Substitutions in a minibinder against BacA

The starting design was a 70-residue minibinder that laid two helices against the bacilysin biosynthesis protein BacA, from Micrococcales. All structures and binding effects described here were computed, not measured.

Target sequence: MDPQYLGTISRIHTLGPEGSNLEAAARRWLSDHQVTGRVELHSSVERAVQALEDASQAVMACAAYPALHDLVFSNLGELTIIDTFLMPTHSMVLARTDATEGAVISTCAAHPAPRALVPGAVRWISSSSNSQAAADCAAGLADSCITTQAAADRFGLTTLIDHGPVDMAFTLHAHPSLRTC

Starting design: SDLKNIVLDEFQEFQRAMYEMYEKAKENSDDDDDEEFLESLKEEMTFYFDLFLVLLILVDLYDFFFSFFS

Computed backbone of the complex, before any changes:
Amino acid sequence: MDPQYLGTISRIHTLGPEGSNLEAAARRWLSDHQVTGRVELHSSVERAVQALEDASQAVMACAAYPALHDLVFSNLGELTIIDTFLMPTHSMVLARTDATEGAVISTCAAHPAPRALVPGAVRWISSSSNSQAAADCAAGLADSCITTQAAADRFGLTTLIDHGPVDMAFTLHAHPSLRTC
Amino acid sequence: SDLKNIVLDEFQEFQRAMYEMYEKAKENSDDDDDEEFLESLKEEMTFYFDLFLVLLILVDLYDFFFSFFS
Repeated sequence: MDPQYLGTISRIHTLGPEGSNLEAAARRWLSDHQVTGRVELHSSVERAVQALEDASQAVMACAAYPALHDLVFSNLGELTIIDTFLMPTHSMVLARTDATEGAVISTCAAHPAPRALVPGAVRWISSSSNSQAAADCAAGLADSCITTQAAADRFGLTTLIDHGPVDMAFTLHAHPSLRTC
Repeated sequence: SDLKNIVLDEFQEFQRAMYEMYEKAKENSDDDDDEEFLESLKEEMTFYFDLFLVLLILVDLYDFFFSFFS
């Protein structure tokens, strides 16, 4: 049974771009709770917090988000976790450009959250999002990437390994007053 | 679930208490000893936050398991 205060959520802010795992989580949460709010996408979770306008707005993050502690501890009076849930991500893939066909990969662009999918002998290059990891690979900044299947397709990358959906814990953060009313 | 809401209520109470302690320490923060205290407070908050997050994940797994089989 859902607490009634969840129905007051009007917007969920999170990391984009369109097609991100965090967008999917935000939309799934609204659908599962039958809440008629909007999803707003930002270049980082930190910017999503900066965009909060009132107590009816929330931020979606996840357990693997590297700056999750900073998010929480920089906003102790303004944000608390109001819900958590488990959801599979979009299919996550190791991908590369066609230009490196047959070559041994030595570098892999990836956002820190799915970093565990980077092959162990390959040097990790941090990217700001799954989509940016695909873009970084396509631009030659790394010779492979961990990204979503959709982003790999969008950048014309060749899938080397399809890891499929990955189970993730998502956290919804909002003003503490929502739970005390 | 009722179990998840209980855990979330306890987490919010913990966070409120830590926020009050942190703000009180900042009001008095012209002292180097206060900066050491604030850092130790952040370390304690981090430890309990991680423990609390693990607990919430376990509750979510528990709720999923029992909804699947009930």

The binder's first helix followed a target strand and nearby loops. Binder Lys4 and Asp9 formed salt bridges with target Asp83 and Arg179, binder Leu8 and Phe11 covered target Ile81, and binder Gln12 and Gln15 hydrogen-bonded to the target backbone. On the second helix, Met45, Thr46 and Phe49 met the target helix carrying His69 and Phe73, while binder Asp60 hydrogen-bonded to target Thr84. This design was the first template, the running best on which each variant was built and against which it was judged.

1. Glutamine 12 to glutamate, with aspartate 50 to glutamate, was predicted to impair binding. Binder Glu12 gained a salt bridge to target Arg179 but lost the hydrogen bond to the target's Pro176 backbone, and binder Glu50 no longer bonded to target His69. Binder Gln15 also lost its bonds to the target backbone. The new charge pair apparently could not repay these losses.

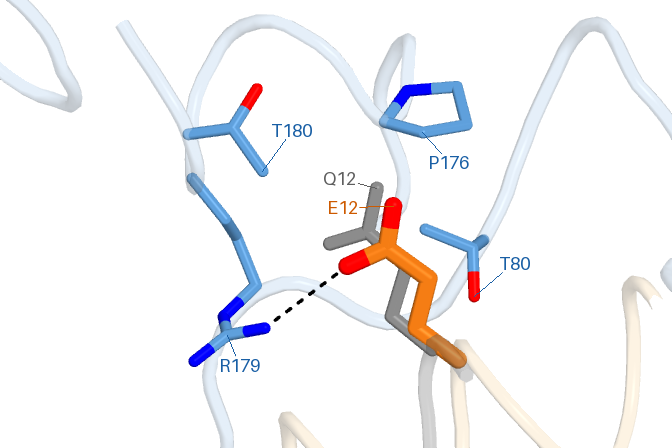
Glutamine 12 to glutamate, with the old side chain gray, the new one orange, and target Thr80, Pro176, Arg179 and Thr180 blue. Throughout, dashed lines are the polar contacts of just the one model drawn; the description keeps to bonds found in a majority of the models.

2. Aspartate 9 to proline made the modelled interaction much weaker. The salt bridge to target Arg179 gave way to a faint touch on target Thr180, and neighbouring binder residues lost contacts with the same loop. Proline lacks the backbone hydrogen a helix needs, so distortion of the first helix was a likely cause.

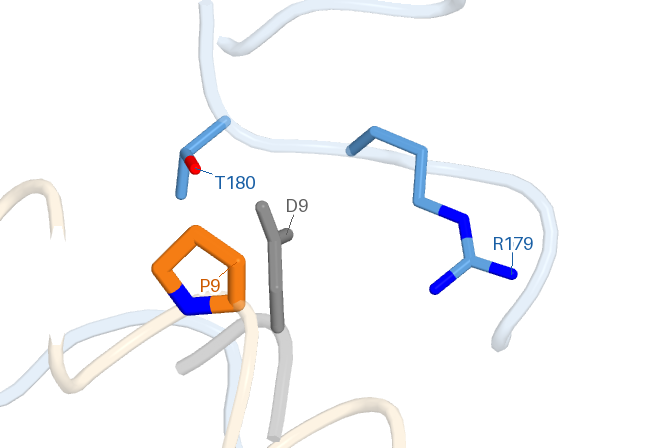
Aspartate 9 to proline, beside target Arg179 and Thr180.

3. Aspartate 9 to arginine, with methionine 18 to isoleucine, was expected to help. Binder Arg9 gave up the salt bridge to target Arg179, and binder Ile18 only grazed target Leu76, so their own contacts explained little. The gain may have come indirectly: binder Gln12 moved its hydrogen bond to the backbone of target Ile81, binder Leu8 reached target Asp83, and binder Tyr22 met target Phe73. Both substitutions entered the template.

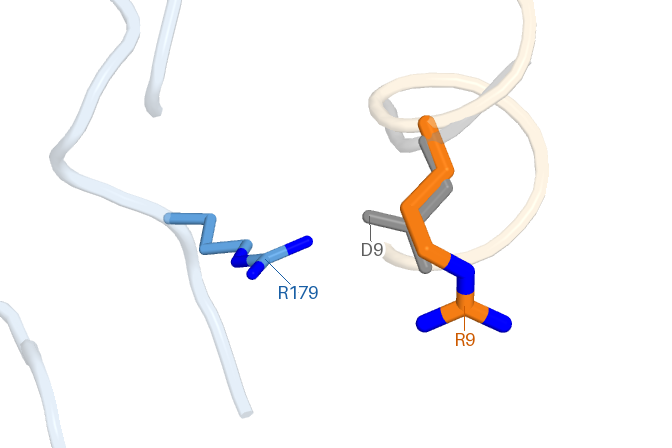
Aspartate 9 to arginine, beside target Arg179.

4. Lysine 4 to methionine, with phenylalanine 11 to leucine, was predicted to be very harmful. The binder could not be placed reliably, leaving its new contacts unknown. Binder Lys4 had paired with target Asp83 and bonded to the target's Thr84 backbone, roles a methionine side chain cannot fill, although the smaller residue at position 11 might also have contributed.

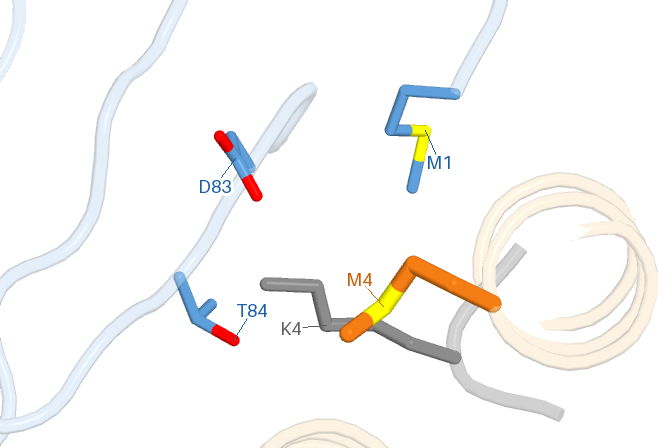
Lysine 4 to methionine, with target Met1, Asp83 and Thr84.

5. Tyrosine 22 to glutamine, with leucine 61 to phenylalanine, left predicted binding about the same. Binder Gln22 kept little of the ring's contact with target Phe73, while binder Phe61 rested on target Leu86 as leucine had. A salt bridge appeared between binder Lys42 and target Asp70, but neither substitution was kept.

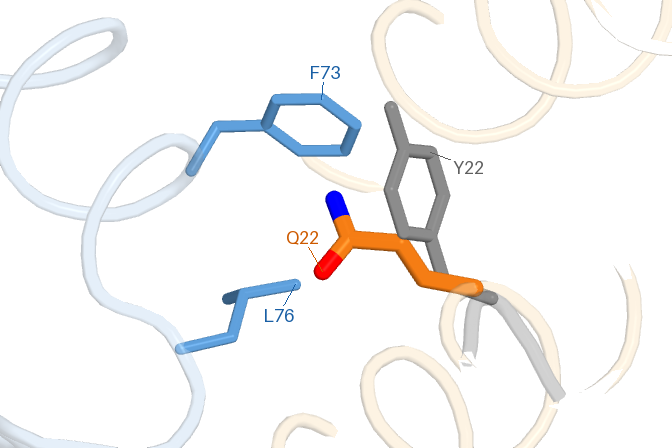
Tyrosine 22 to glutamine, near target Phe73 and Leu76.

6. Glutamate 13 to aspartate was predicted to be harmless, without benefit. Neither side chain held a steady target contact. Binder Lys42 again paired with target Asp70, which suggested that this bridge formed easily and added little. The template stayed as it was.

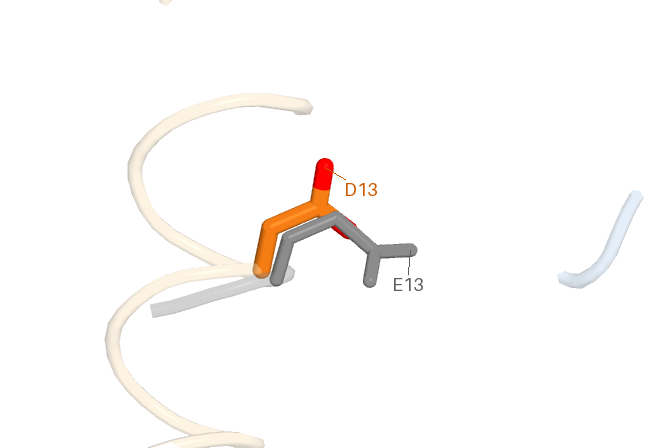
Glutamate 13 to aspartate, with no target residue close enough to draw.

7. Methionine 45 to phenylalanine was predicted to improve binding. Methionine had lain against target Phe73 and Leu76; the ring kept both and also reached target His69 and Val72. The bridge from binder Lys42 to target Asp70 formed too, but the likelier cause was a broad, rigid side chain covering more of this largely nonpolar patch. Phe45 joined the template.

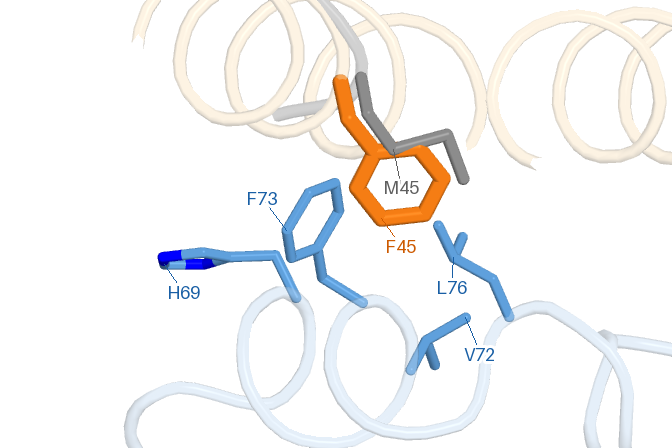
Methionine 45 to phenylalanine, among target His69, Val72, Phe73 and Leu76.

8. Tyrosine 22 to methionine made no clear difference to the modelled interaction and was not adopted. Methionine leaned on target Phe73 as tyrosine had, so this contact seemed to need neither a ring nor a hydroxyl.

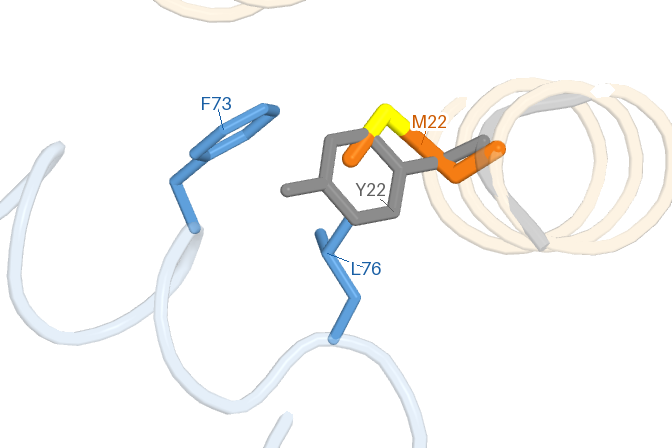
Tyrosine 22 to methionine, near target Phe73 and Leu76.

9. Leucine 56 to alanine was expected neither to help nor to hurt. Even alanine reached target Thr84. Binder Leu8 and Phe11 came away from target Ile81, and binder Gln12 from target Thr80, while binder Phe52 moved onto target Ile81, perhaps compensating. The template kept leucine.

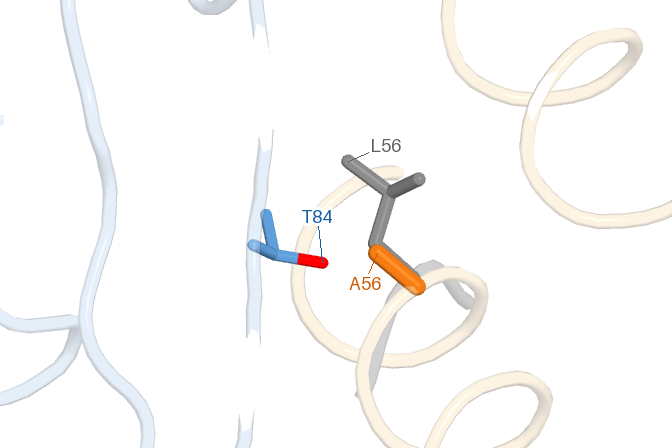
Leucine 56 to alanine, beside target Thr84.

10. Aspartate 60 to asparagine had a neutral predicted effect and was set aside. The amide preserved the hydrogen bond to target Thr84 and the contact with target Leu86, suggesting that the negative charge was dispensable.

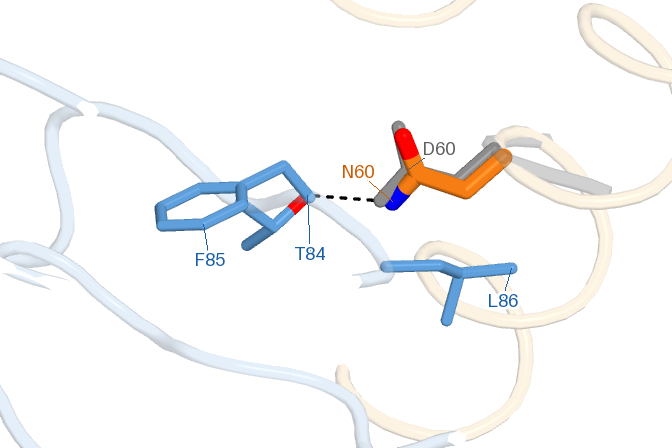
Aspartate 60 to asparagine, with target Thr84, Phe85 and Leu86.

11. With lysine 42 changed to asparagine, predicted binding held steady. The salt bridge to target Asp70 disappeared while contact with target Phe73 remained, further evidence that the bridge mattered little. The template was unchanged.

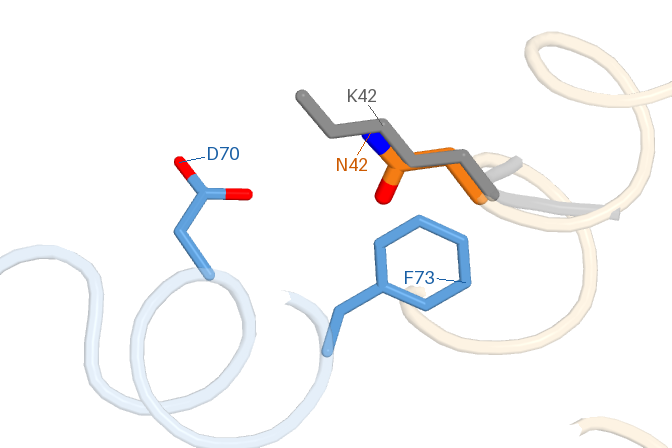
Lysine 42 to asparagine, near target Asp70 and Phe73.

12. Leucine 8 to methionine, with phenylalanine 45 to tyrosine, was expected to hurt. Binder Met8 kept leucine's partners, but binder Tyr45 lost target His69 and Val72, and binder Gln12 left target Thr80. A hydroxyl is costly to bury without a partner and may have displaced the ring, though the two substitutions were not tested separately.

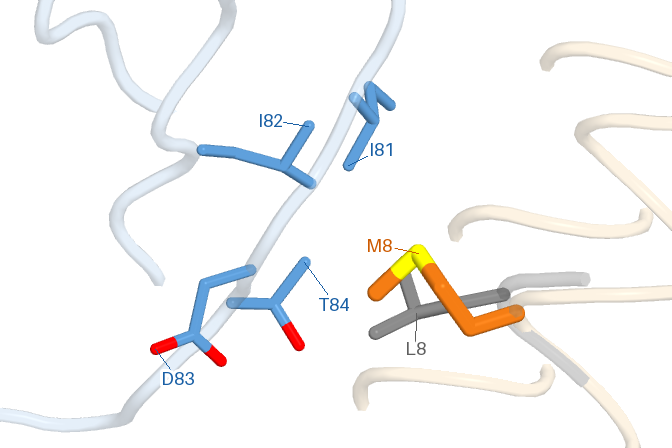
Leucine 8 to methionine, along target Ile81, Ile82, Asp83 and Thr84.

13. Glutamine 12 to arginine, with phenylalanine 45 to leucine, was predicted to impair binding severely. Binder Arg12 exchanged the bond to the target's Ile81 backbone for a salt bridge with target Asp2, and binder Leu45 fell short of target His69 and Val72. Either loss could have been responsible, and new hydrogen bonds from binder Asn5 and Asp50 did not rescue the variant.

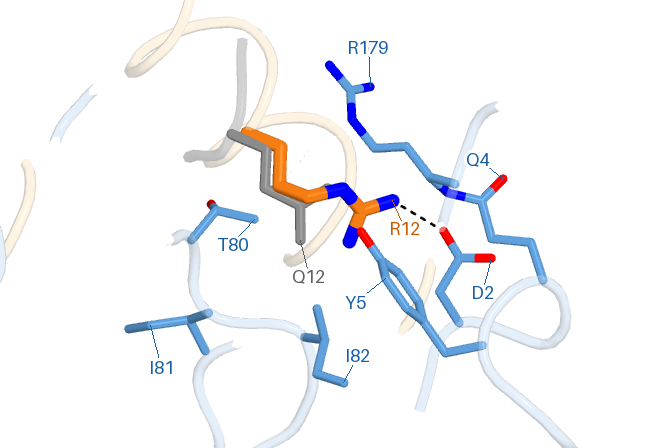
Glutamine 12 to arginine, with target residues including Asp2, Thr80, Ile81 and Arg179.

14. Isoleucine 18 to valine, with leucine 56 to serine, left the modelled interaction about as strong as before. Binder Val18 settled against target Leu76, which isoleucine had only brushed, and binder Ser56 still met target Thr84. As in variant 9, binder Phe52 replaced Leu8 and Phe11 on target Ile81, so bulk at position 56 seemed optional. Neither substitution was carried forward.

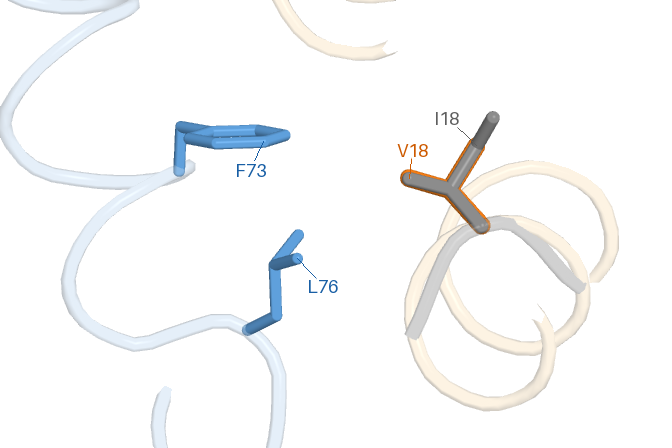
Isoleucine 18 to valine, near target Phe73 and Leu76.

15. Phenylalanine 49 to lysine, with leucine 61 to methionine, was expected to hurt greatly. Binder Lys49 retained target His69 and Val72 but lost target Leu68 and Ile81. Binder Met61 scarcely reached target Leu86, and binder Asp60 lost its bond to target Thr84. Placing a charge where a ring had spanned nonpolar residues of the target's helix and strand was a plausible cause, though not an isolated one.

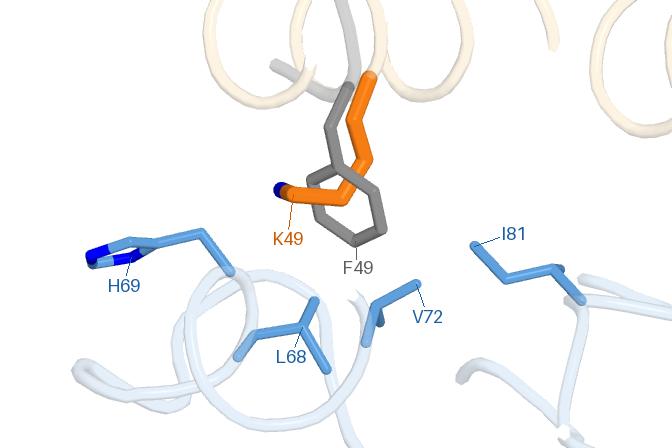
Phenylalanine 49 to lysine, among target Leu68, His69, Val72 and Ile81.

16. Tyrosine 19 to leucine, with threonine 46 to phenylalanine, was predicted to change little. Binder Leu19 kept target Leu76 but lost target Gly77, while binder Phe46 extended beyond target His69 to Asp70 and Phe73. Binder Gln12 also bonded to target Arg179. These effects may have cancelled or each been small, and the template stood.

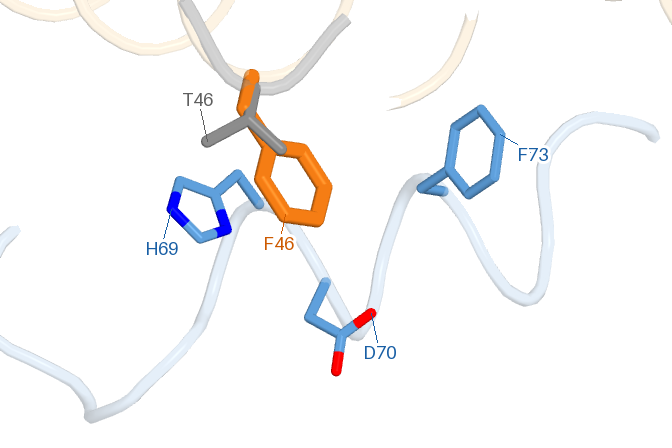
Threonine 46 to phenylalanine, beside target His69, Asp70 and Phe73.

17. Phenylalanine 11 to leucine, with leucine 61 to arginine, was predicted to be harmless but no better, and was not kept. Binder Leu11 still covered target Ile81, and binder Arg61 lay on target Leu86, presumably through its hydrocarbon stem. Tolerance of Leu11 here pointed toward the loss of binder Lys4 as the trouble in variant 4, without proving it.

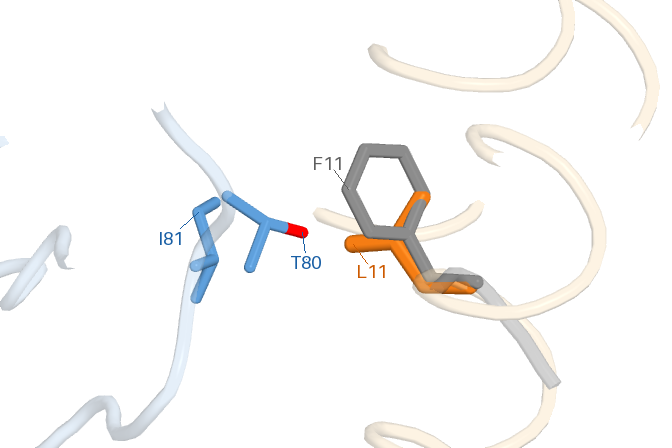
Phenylalanine 11 to leucine, beside target Thr80 and Ile81.

18. Glutamine 12 to methionine, with aspartate 60 to isoleucine, weakened the modelled interaction sharply. Neither nonpolar side chain could supply the former hydrogen bonds to the target's Ile81 backbone and Thr84. The binder shifted, its Met12 lying along target Ile81 to Thr84, its Ile60 reaching target Asp167 and Met168, and its Lys4 leaving target Asp83 for Asp167. The lost bonds may have helped hold the helices in register.

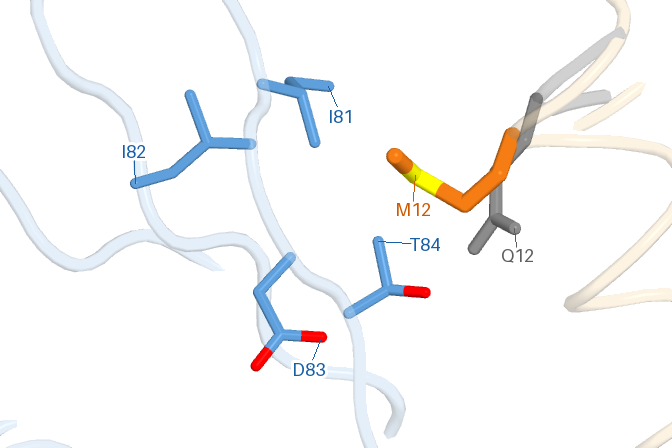
Glutamine 12 to methionine, with the old binder laid onto the new pose beside target Ile81, Ile82, Asp83 and Thr84.

The best design was variant 7, which combined aspartate 9 to arginine, methionine 18 to isoleucine and methionine 45 to phenylalanine. It was predicted to bind far better than the start, with a confidently modelled interface.

Final design: SDLKNIVLREFQEFQRAIYEMYEKAKENSDDDDDEEFLESLKEEFTFYFDLFLVLLILVDLYDFFFSFFS

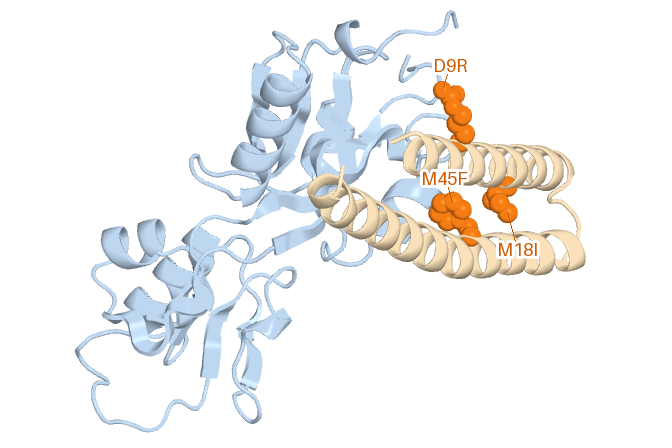
The final complex, with the target pale blue, the binder pale orange and the side chains that differ from the start as orange spheres.

Overall, the predictions favored phenylalanine at binder positions 45 and 49, covering the target surface formed by Leu68, His69, Val72, Phe73, Leu76 and Ile81. Along the target strand they favored polar anchors: binder Lys4 against target Asp83, binder Gln12 and Gln15 bonded to the target backbone, and aspartate or asparagine at binder position 60 for target Thr84. Much of this rested on paired substitutions, with the clearest single gain coming from Phe45. Binder Arg9 and Ile18 were favored together, even though Arg9 sat near the like charge of target Arg179, while binder positions 13, 22, 42 and 56 tolerated the changes tried. The predictions argued against proline within the first helix and, less directly, against charge at position 49, leucine or tyrosine at 45, and replacing the binder's Lys4 or Gln12.